Design review of a nanobody against an actinomycete PIN domain protein

The surface covered by this nanobody lay largely along the C-terminal stretch of the target, a PIN domain-containing protein from Actinomycetes. It consisted mostly of loops, with a few helix and strand residues alongside. All structures and binding outcomes described here came from computation, not measurement.

Target sequence: MTRIVIDAQICVALIRHDVVLSAEHQLVAPAVLRSDVLNVLFGEVRAGRLSENQGRLELDQFAELKIRLLGDRVSRATAWKIARDLGWADPRPAEYLAVARLQADLLVTDDPHLLTGAKGITPVANRDALNQPPQLKISD

Starting nanobody: EVQLVESGGGVVQPGGSLRLSCVASRITSPIYAMAWYRQTPGNQRDWLATIFNDGNTNYADSVKGRFTVSRDNAKNTVYLQMNSLRPEDTALYYCRDPLSGYWGQGTLVTVSS

Predicted complex (target, then binder):
Amino acid sequence: MTRIVIDAQICVALIRHDVVLSAEHQLVAPAVLRSDVLNVLFGEVRAGRLSENQGRLELDQFAELKIRLLGDRVSRATAWKIARDLGWADPRPAEYLAVARLQADLLVTDDPHLLTGAKGITPVANRDALNQPPQLKISD
Amino acid sequence: EVQLVESGGGVVQPGGSLRLSCVASRITSPIYAMAWYRQTPGNQRDWLATIFNDGNTNYADSVKGRFTVSRDNAKNTVYLQMNSLRPEDTALYYCRDPLSGYWGQGTLVTVSS
Repeated sequence: MTRIVIDAQICVALIRHDVVLSAEHQLVAPAVLRSDVLNVLFGEVRAGRLSENQGRLELDQFAELKIRLLGDRVSRATAWKIARDLGWADPRPAEYLAVARLQADLLVTDDPHLLTGAKGITPVANRDALNQPPQLKISD
Repeated sequence: EVQLVESGGGVVQPGGSLRLSCVASRITSPIYAMAWYRQTPGNQRDWLATIFNDGNTNYADSVKGRFTVSRDNAKNTVYLQMNSLRPEDTALYYCRDPLSGYWGQGTLVTVSS
């Protein structure tokens, strides 16, 4: 079972069926994911790219996704160190990197900031990783 | 199901080099990515490097500049070239397909004076 850290944009992509979850993957994230999804959907509504009714529907659909929220005192301390070392003004994105390094196998994100920041810290890929054909089990 | 087999481990003096191989077999689709890890007794496996099907690479800071990952897609093989080896590089080295979650059985590298 592979633990994959996702961010808000990947959650929205899952809700909209732009990417598909394999049964072999367990989705994980820091608790800040809840606030980040709220911000993304609210922002799209405010920008006129999404109706208010659809935004609220997608927020409800997010609540139905099977995502294990991780993070503790150690991962938050690690996020602080990561944000400091990368020169980031905000440690909240670094929580994704900390959870990925300490408690998961891969970070999947389309955010260029996270993609760049993760390169020396944890395995990272964009959404193309989720769209790859699975390895099928073959009868001998 | 997917089988990953590491090879190339052995005993080497400090400052030496080794090249590890990871051969994937029994695959039903091309390998998108392959990662290298190592493990010392009593510790979790440490990520070292990842190579993707397009040749892009990502390295842990601890090995950047000393280790190089490469792949030969025709042979379904990924390599880890390890240079300037130190005693602290002594470990069991694994490859892993990070999407399918399959692990190899590991190959032992010992760096001793």

Residues are numbered sequentially along each chain, not by an antibody convention. Each variant carried one mutation in the nanobody and was compared with the template, the best design up to that point.

Y32L replaced a CDR1 tyrosine that rested against target A129 and Q132. Predicted recognition of the target was far poorer than in the template. The variant could not be placed on the target with confidence, so its contacts were unknown, but leucine may have been a poor substitute for a broad, flat ring.

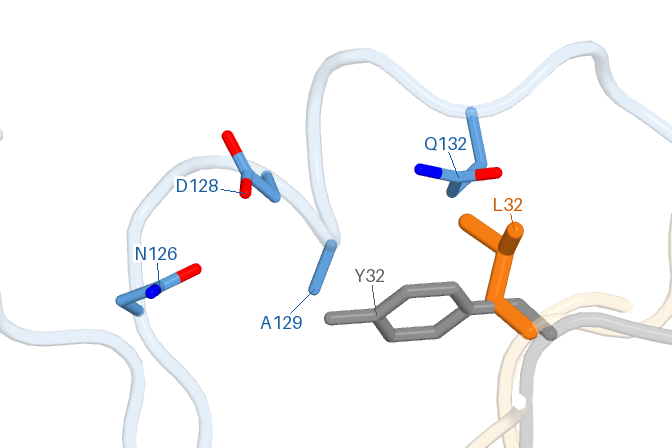
Y32L laid onto the template's pose near target N126, D128, A129 and Q132, with the old side chain gray, the new one orange and target residues blue. These views use one predicted model apiece and draw its polar contacts as dashes; the text counts only contacts that most of the models share.

S29F changed a CDR1 serine that touched target P133 and hydrogen-bonded to Q135 and the backbone of P133 and P134. Set against the template, its computed binding was far inferior. No reliable pose emerged; a rigid phenyl ring was perhaps too bulky so close to the target's backbone.

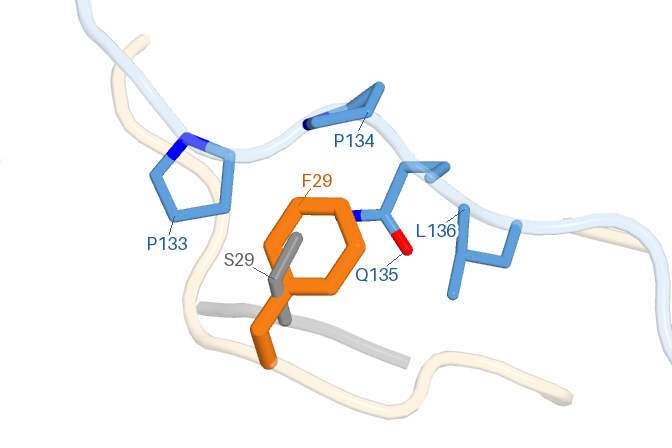
S29F laid onto the template's pose beside target P133 to L136.

A33L enlarged a CDR1 alanine that had no steady contact with the target. The predicted verdict on binding was strongly favorable, and this variant became the template. The leucine only grazed target L106, too little to explain the gain, though it may have filled space at the edge of a hydrophobic patch.

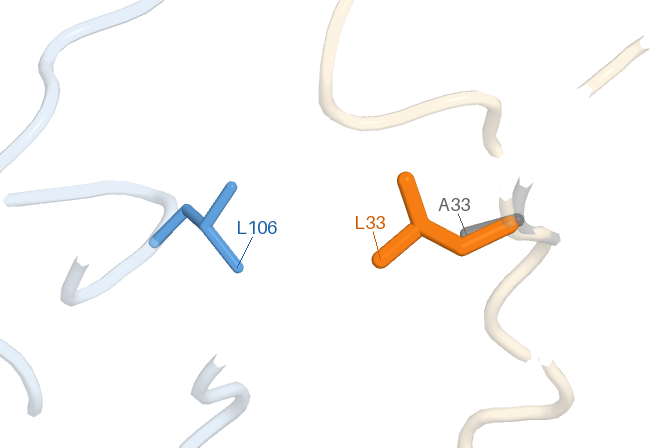
A33L and target L106.

R96Q removed a CDR3 arginine that lay against target D105 and formed a salt bridge with it. The variant was expected to bind much less tightly than the template. Glutamine made a hydrogen bond to D105, but a neutral amide apparently could not stand in for the charge pair.

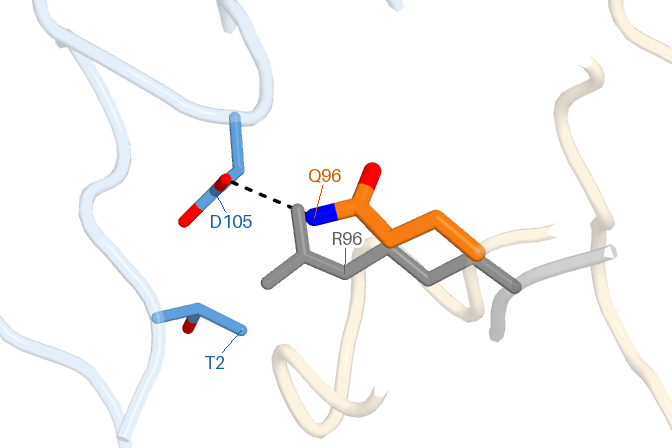
R96Q with target T2 and D105.

T28L altered a CDR1 threonine that touched target L136, hydrogen-bonded to that residue's backbone and used its own backbone to bond with Q135. Modelled recognition fell far below the template's. Leucine kept the packing on L136 but neither bond. Unlike threonine, it does not branch next to the backbone, and may have held the loop in a less suitable shape.

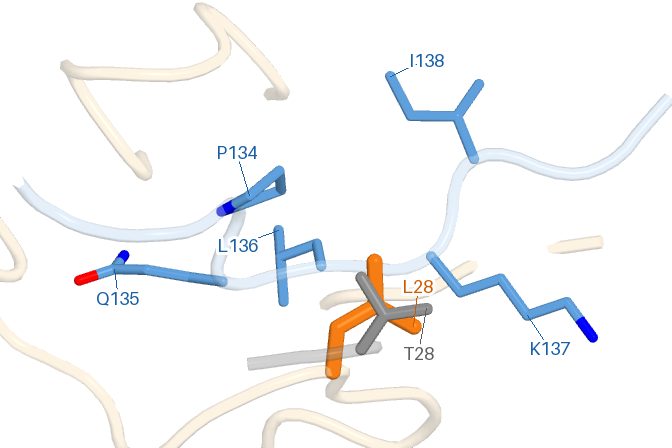
T28L beside target P134 to I138.

P98I replaced a CDR3 proline that only brushed target T2. Predicted binding proved superior, and the mutation joined A33L in the template. Isoleucine packed against target L106 and P123 and made a backbone hydrogen bond to T2. Nanobody L33 now settled against L106, and nanobody N58 gained bonds to the backbone of target G120 and T122, while nanobody S29 lost its bond to P134. Fuller burial of the hydrophobic patch was the likely benefit.

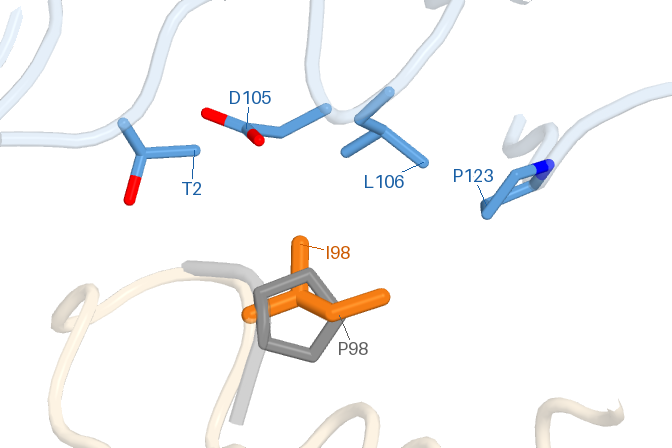
P98I with target T2, D105, L106 and P123.

Y32S shortened the CDR1 tyrosine, which in this template covered target D128, A129 and Q132. The computed verdict was unfavorable. Serine reached only Q132, and nanobody L99 lost its backbone bond to target T2, suggesting that the ring both covered the target's helix and supported CDR3.

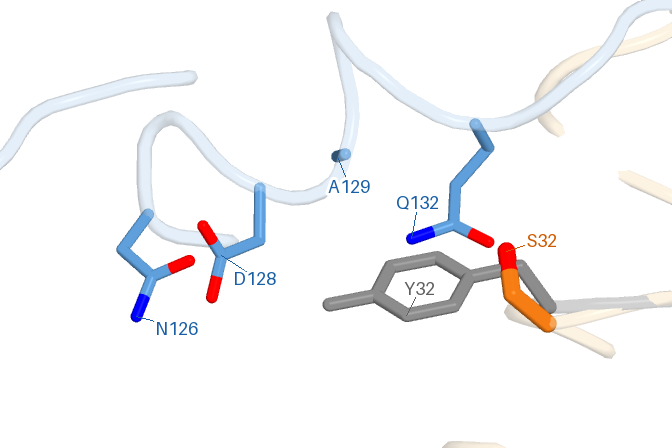
Y32S near target N126, D128, A129 and Q132.

N58S trimmed a CDR2 asparagine that touched target K119 and bonded to the backbone of G120 and T122. The variant was predicted to bind about as tightly as the template and was not retained. Serine kept the K119 contact and lost both bonds, which therefore seemed to contribute little.

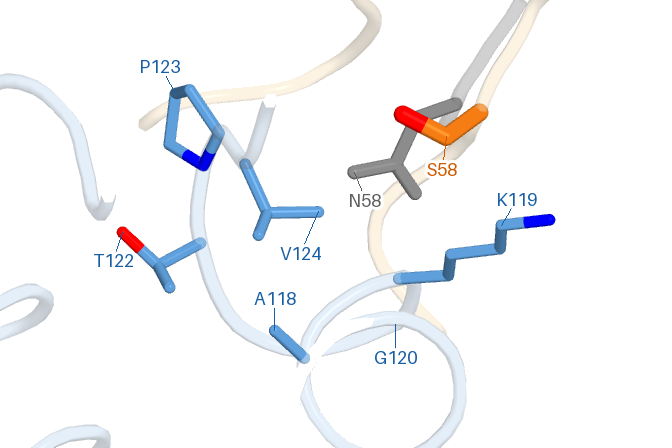
N58S with target A118 to G120 and T122 to V124.

Y32W put a larger ring in place of the tyrosine over target D128, A129 and Q132. Predicted recognition was about equal to the template's, and tyrosine stayed. Tryptophan preserved those contacts and also reached target A125. An aromatic face appeared to be what mattered, with no reward for extra area.

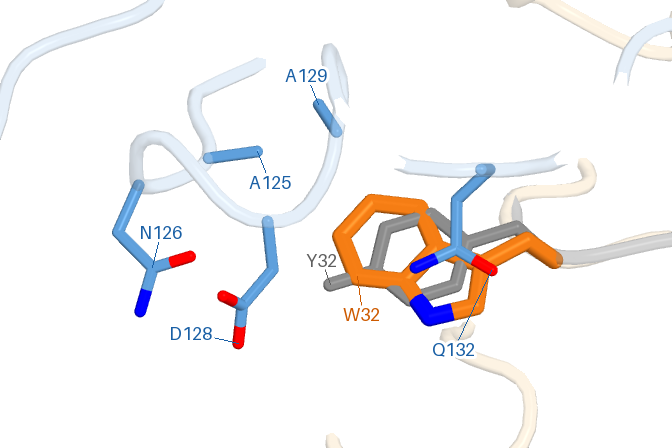
W32 of the Y32W variant near target A125, N126, D128, A129 and Q132.

I27V shortened a CDR1 isoleucine that leaned on target Q135. Its modelled binding was essentially indistinguishable from the template's, and it was set aside. Valine made the same contact, so the missing carbon was probably dispensable.

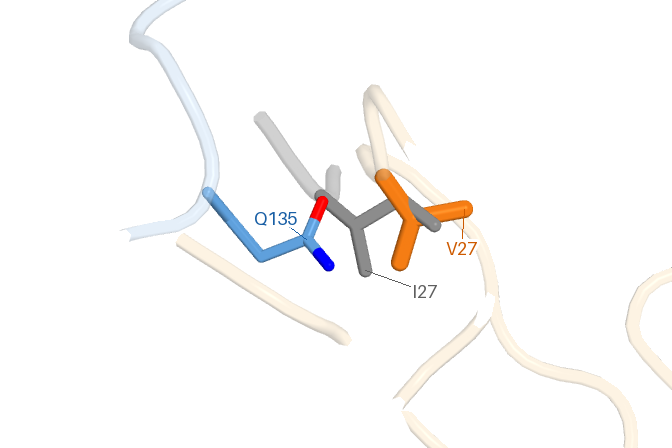
I27V and target Q135.

Y32T placed a small, branched residue where tyrosine had spanned target D128, A129 and Q132. The binding prediction was unfavorable. Threonine hydrogen-bonded to Q132 but gave up the ring's packing, and nanobody T28 lost its bonds to target Q135 and L136 along with its packing on L136. The ring may thus have helped position the rest of CDR1.

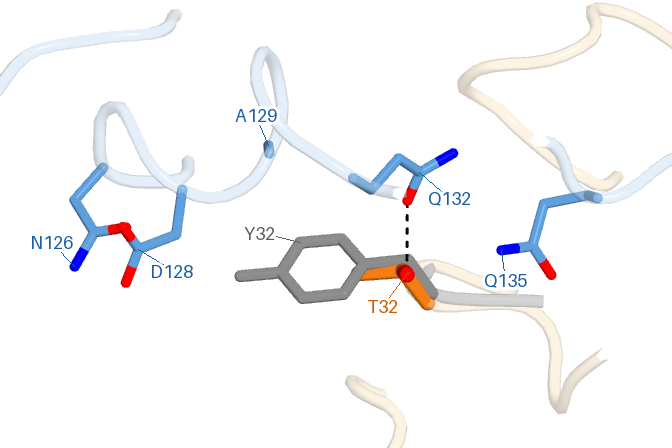
Y32T near target N126, D128, A129, Q132 and Q135.

T28V exchanged the threonine hydroxyl for a methyl group, at a residue that bonded to target Q135 and L136 and touched L136 and I138. Expected binding was about as tight as the template's, so threonine remained. Valine kept the backbone bond to Q135 and packed on Q135 and L136. Taken with T28L, tested on an earlier template, this suggested that compact, beta-branched shape mattered more than the hydroxyl.

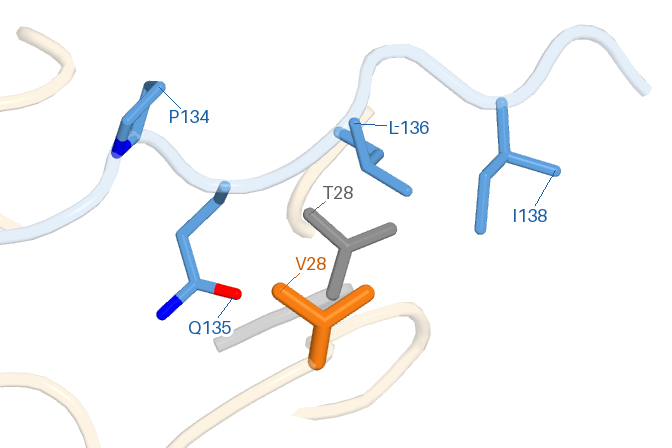
T28V with target P134, Q135, L136 and I138.

R26K swapped a CDR1 arginine that by now only skimmed target I138 and D140. Computed recognition roughly matched the template's, and the mutation was not kept. Lysine retained the positive charge and a faint contact with I138, consistent with a peripheral position.

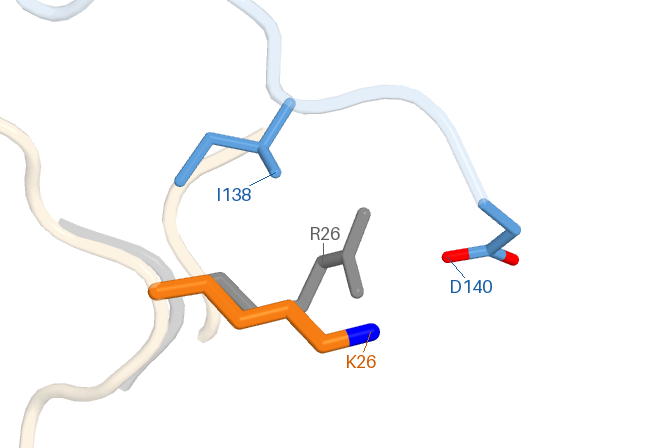
R26K near target I138 and D140.

L99W enlarged a CDR3 leucine that packed on target A129 and Q132 and made backbone bonds to T2 and H25. Compared with the template, predicted binding was far inferior. Tryptophan touched target I4, H25, A129 and L130 and kept the H25 bond, but the T2 bond and Q132 contact disappeared, as did the bond from nanobody N58 to target T122. The larger ring probably displaced the loop despite finding new neighbors.

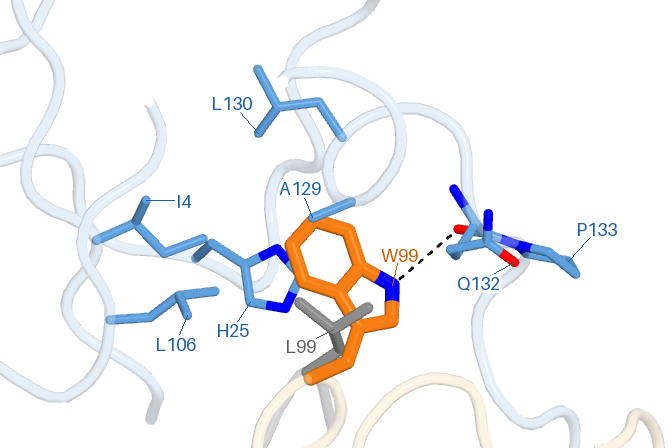
L99W among target I4, H25, L106, A129, L130, Q132 and P133.

S29I replaced the serine that now bonded to target Q135 through both backbone and side chain. The modelled verdict was neutral, leaving the template unchanged. Isoleucine kept the backbone bond and packed on target P133; nanobody T28 gained a bond to Q135, while nanobody V2 lost contact with it. The hydroxyl seemed replaceable, which pointed to size or shape as the trouble with phenylalanine.

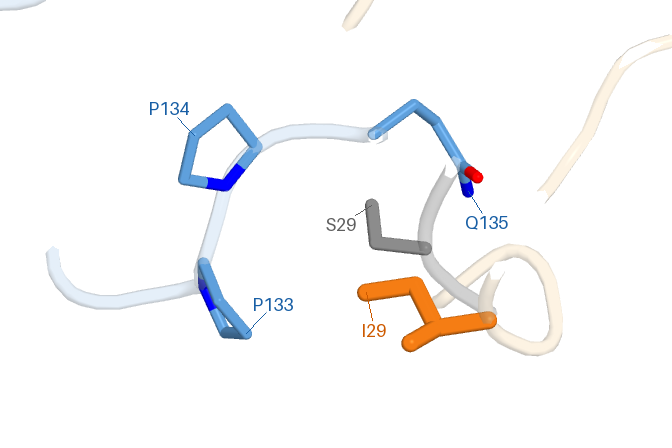
S29I with target P133, P134 and Q135.

N56S changed a CDR2 asparagine with no persistent target contact. The variant was predicted to bind about as tightly as the template and was not carried forward. Serine likewise stayed clear of the target, the likely reason that little changed.

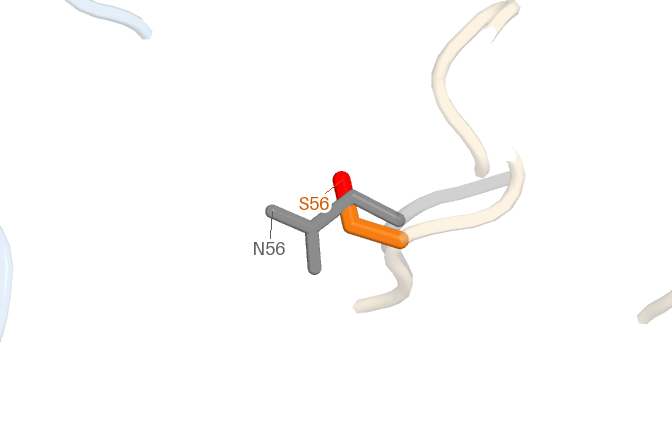
N56S, with no target residue close enough to be drawn.

R96Q was tested again, now with I98 present and the arginine still paired with target D105. Predicted recognition was poorer than in the template. This time glutamine made no steady target contact, and nanobody N58 lost its bonds to target G120 and T122. Losses on both templates supported a need for the salt bridge.

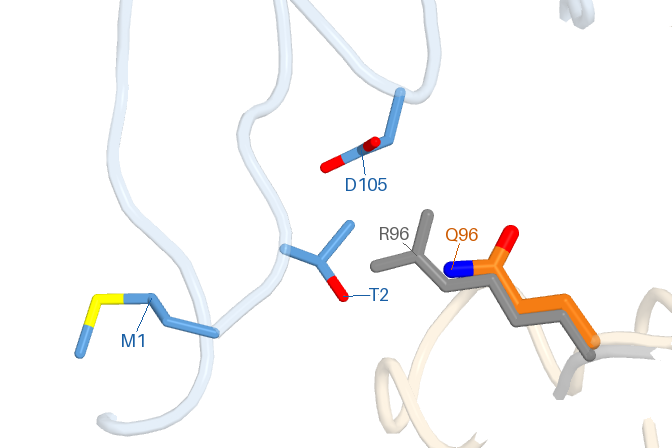
R96Q with target M1, T2 and D105.

P30Y replaced a CDR1 proline that made only a glancing contact with target Q135. Its computed binding could scarcely be told from the template's, and proline stayed. Tyrosine hydrogen-bonded to target Q132 and made a backbone bond to Q135, possibly offset by the loss of proline's rigidity.

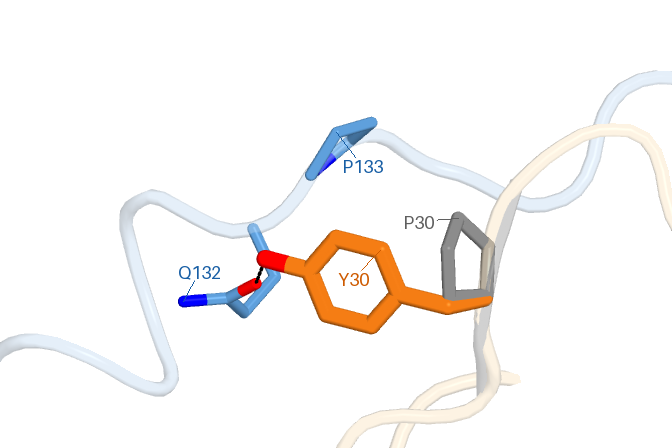
P30Y near target Q132 and P133.

The best design overall carried A33L and P98I. It was predicted to bind far better than the starting nanobody, with a confidently modelled interface.

Final nanobody: EVQLVESGGGVVQPGGSLRLSCVASRITSPIYLMAWYRQTPGNQRDWLATIFNDGNTNYADSVKGRFTVSRDNAKNTVYLQMNSLRPEDTALYYCRDILSGYWGQGTLVTVSS

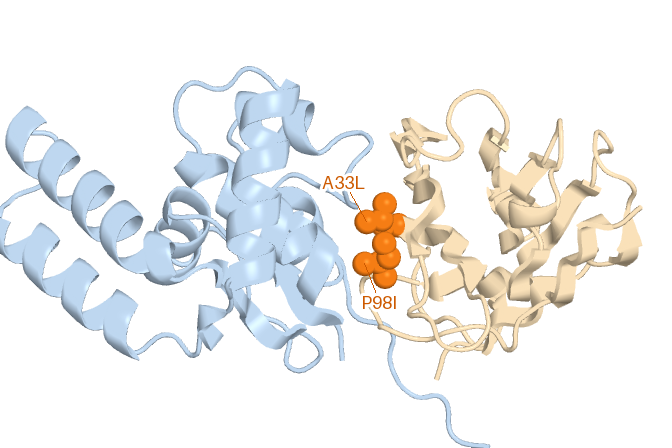
The final complex, with the target pale blue, the nanobody pale orange and the side chains that differ from the start as orange spheres.

For this target, the predictions favored aliphatic side chains at nanobody positions 33 and 98, with leucine and isoleucine covering target L106 and the latter also reaching P123. They favored arginine at 96 opposite target D105, an aromatic ring at 32 over target D128, A129 and Q132, and a compact, beta-branched residue at 28 beside target Q135 and L136. Leucine at 99 suited its site, where the CDR3 backbone bonded to target T2 and H25. Nanobody W47, F52 and D61 also contacted the stretch from target G120 to A125, but were never varied.

The predictions argued against neutralizing position 96, putting leucine or a small polar residue at 32, and introducing leucine at 28, phenylalanine at 29 or tryptophan at 99. Nanobody positions 26, 27, 30, 56 and 58 tolerated the substitutions tried, as did 29 with isoleucine, but none of these improved predicted binding, even where new hydrogen bonds formed.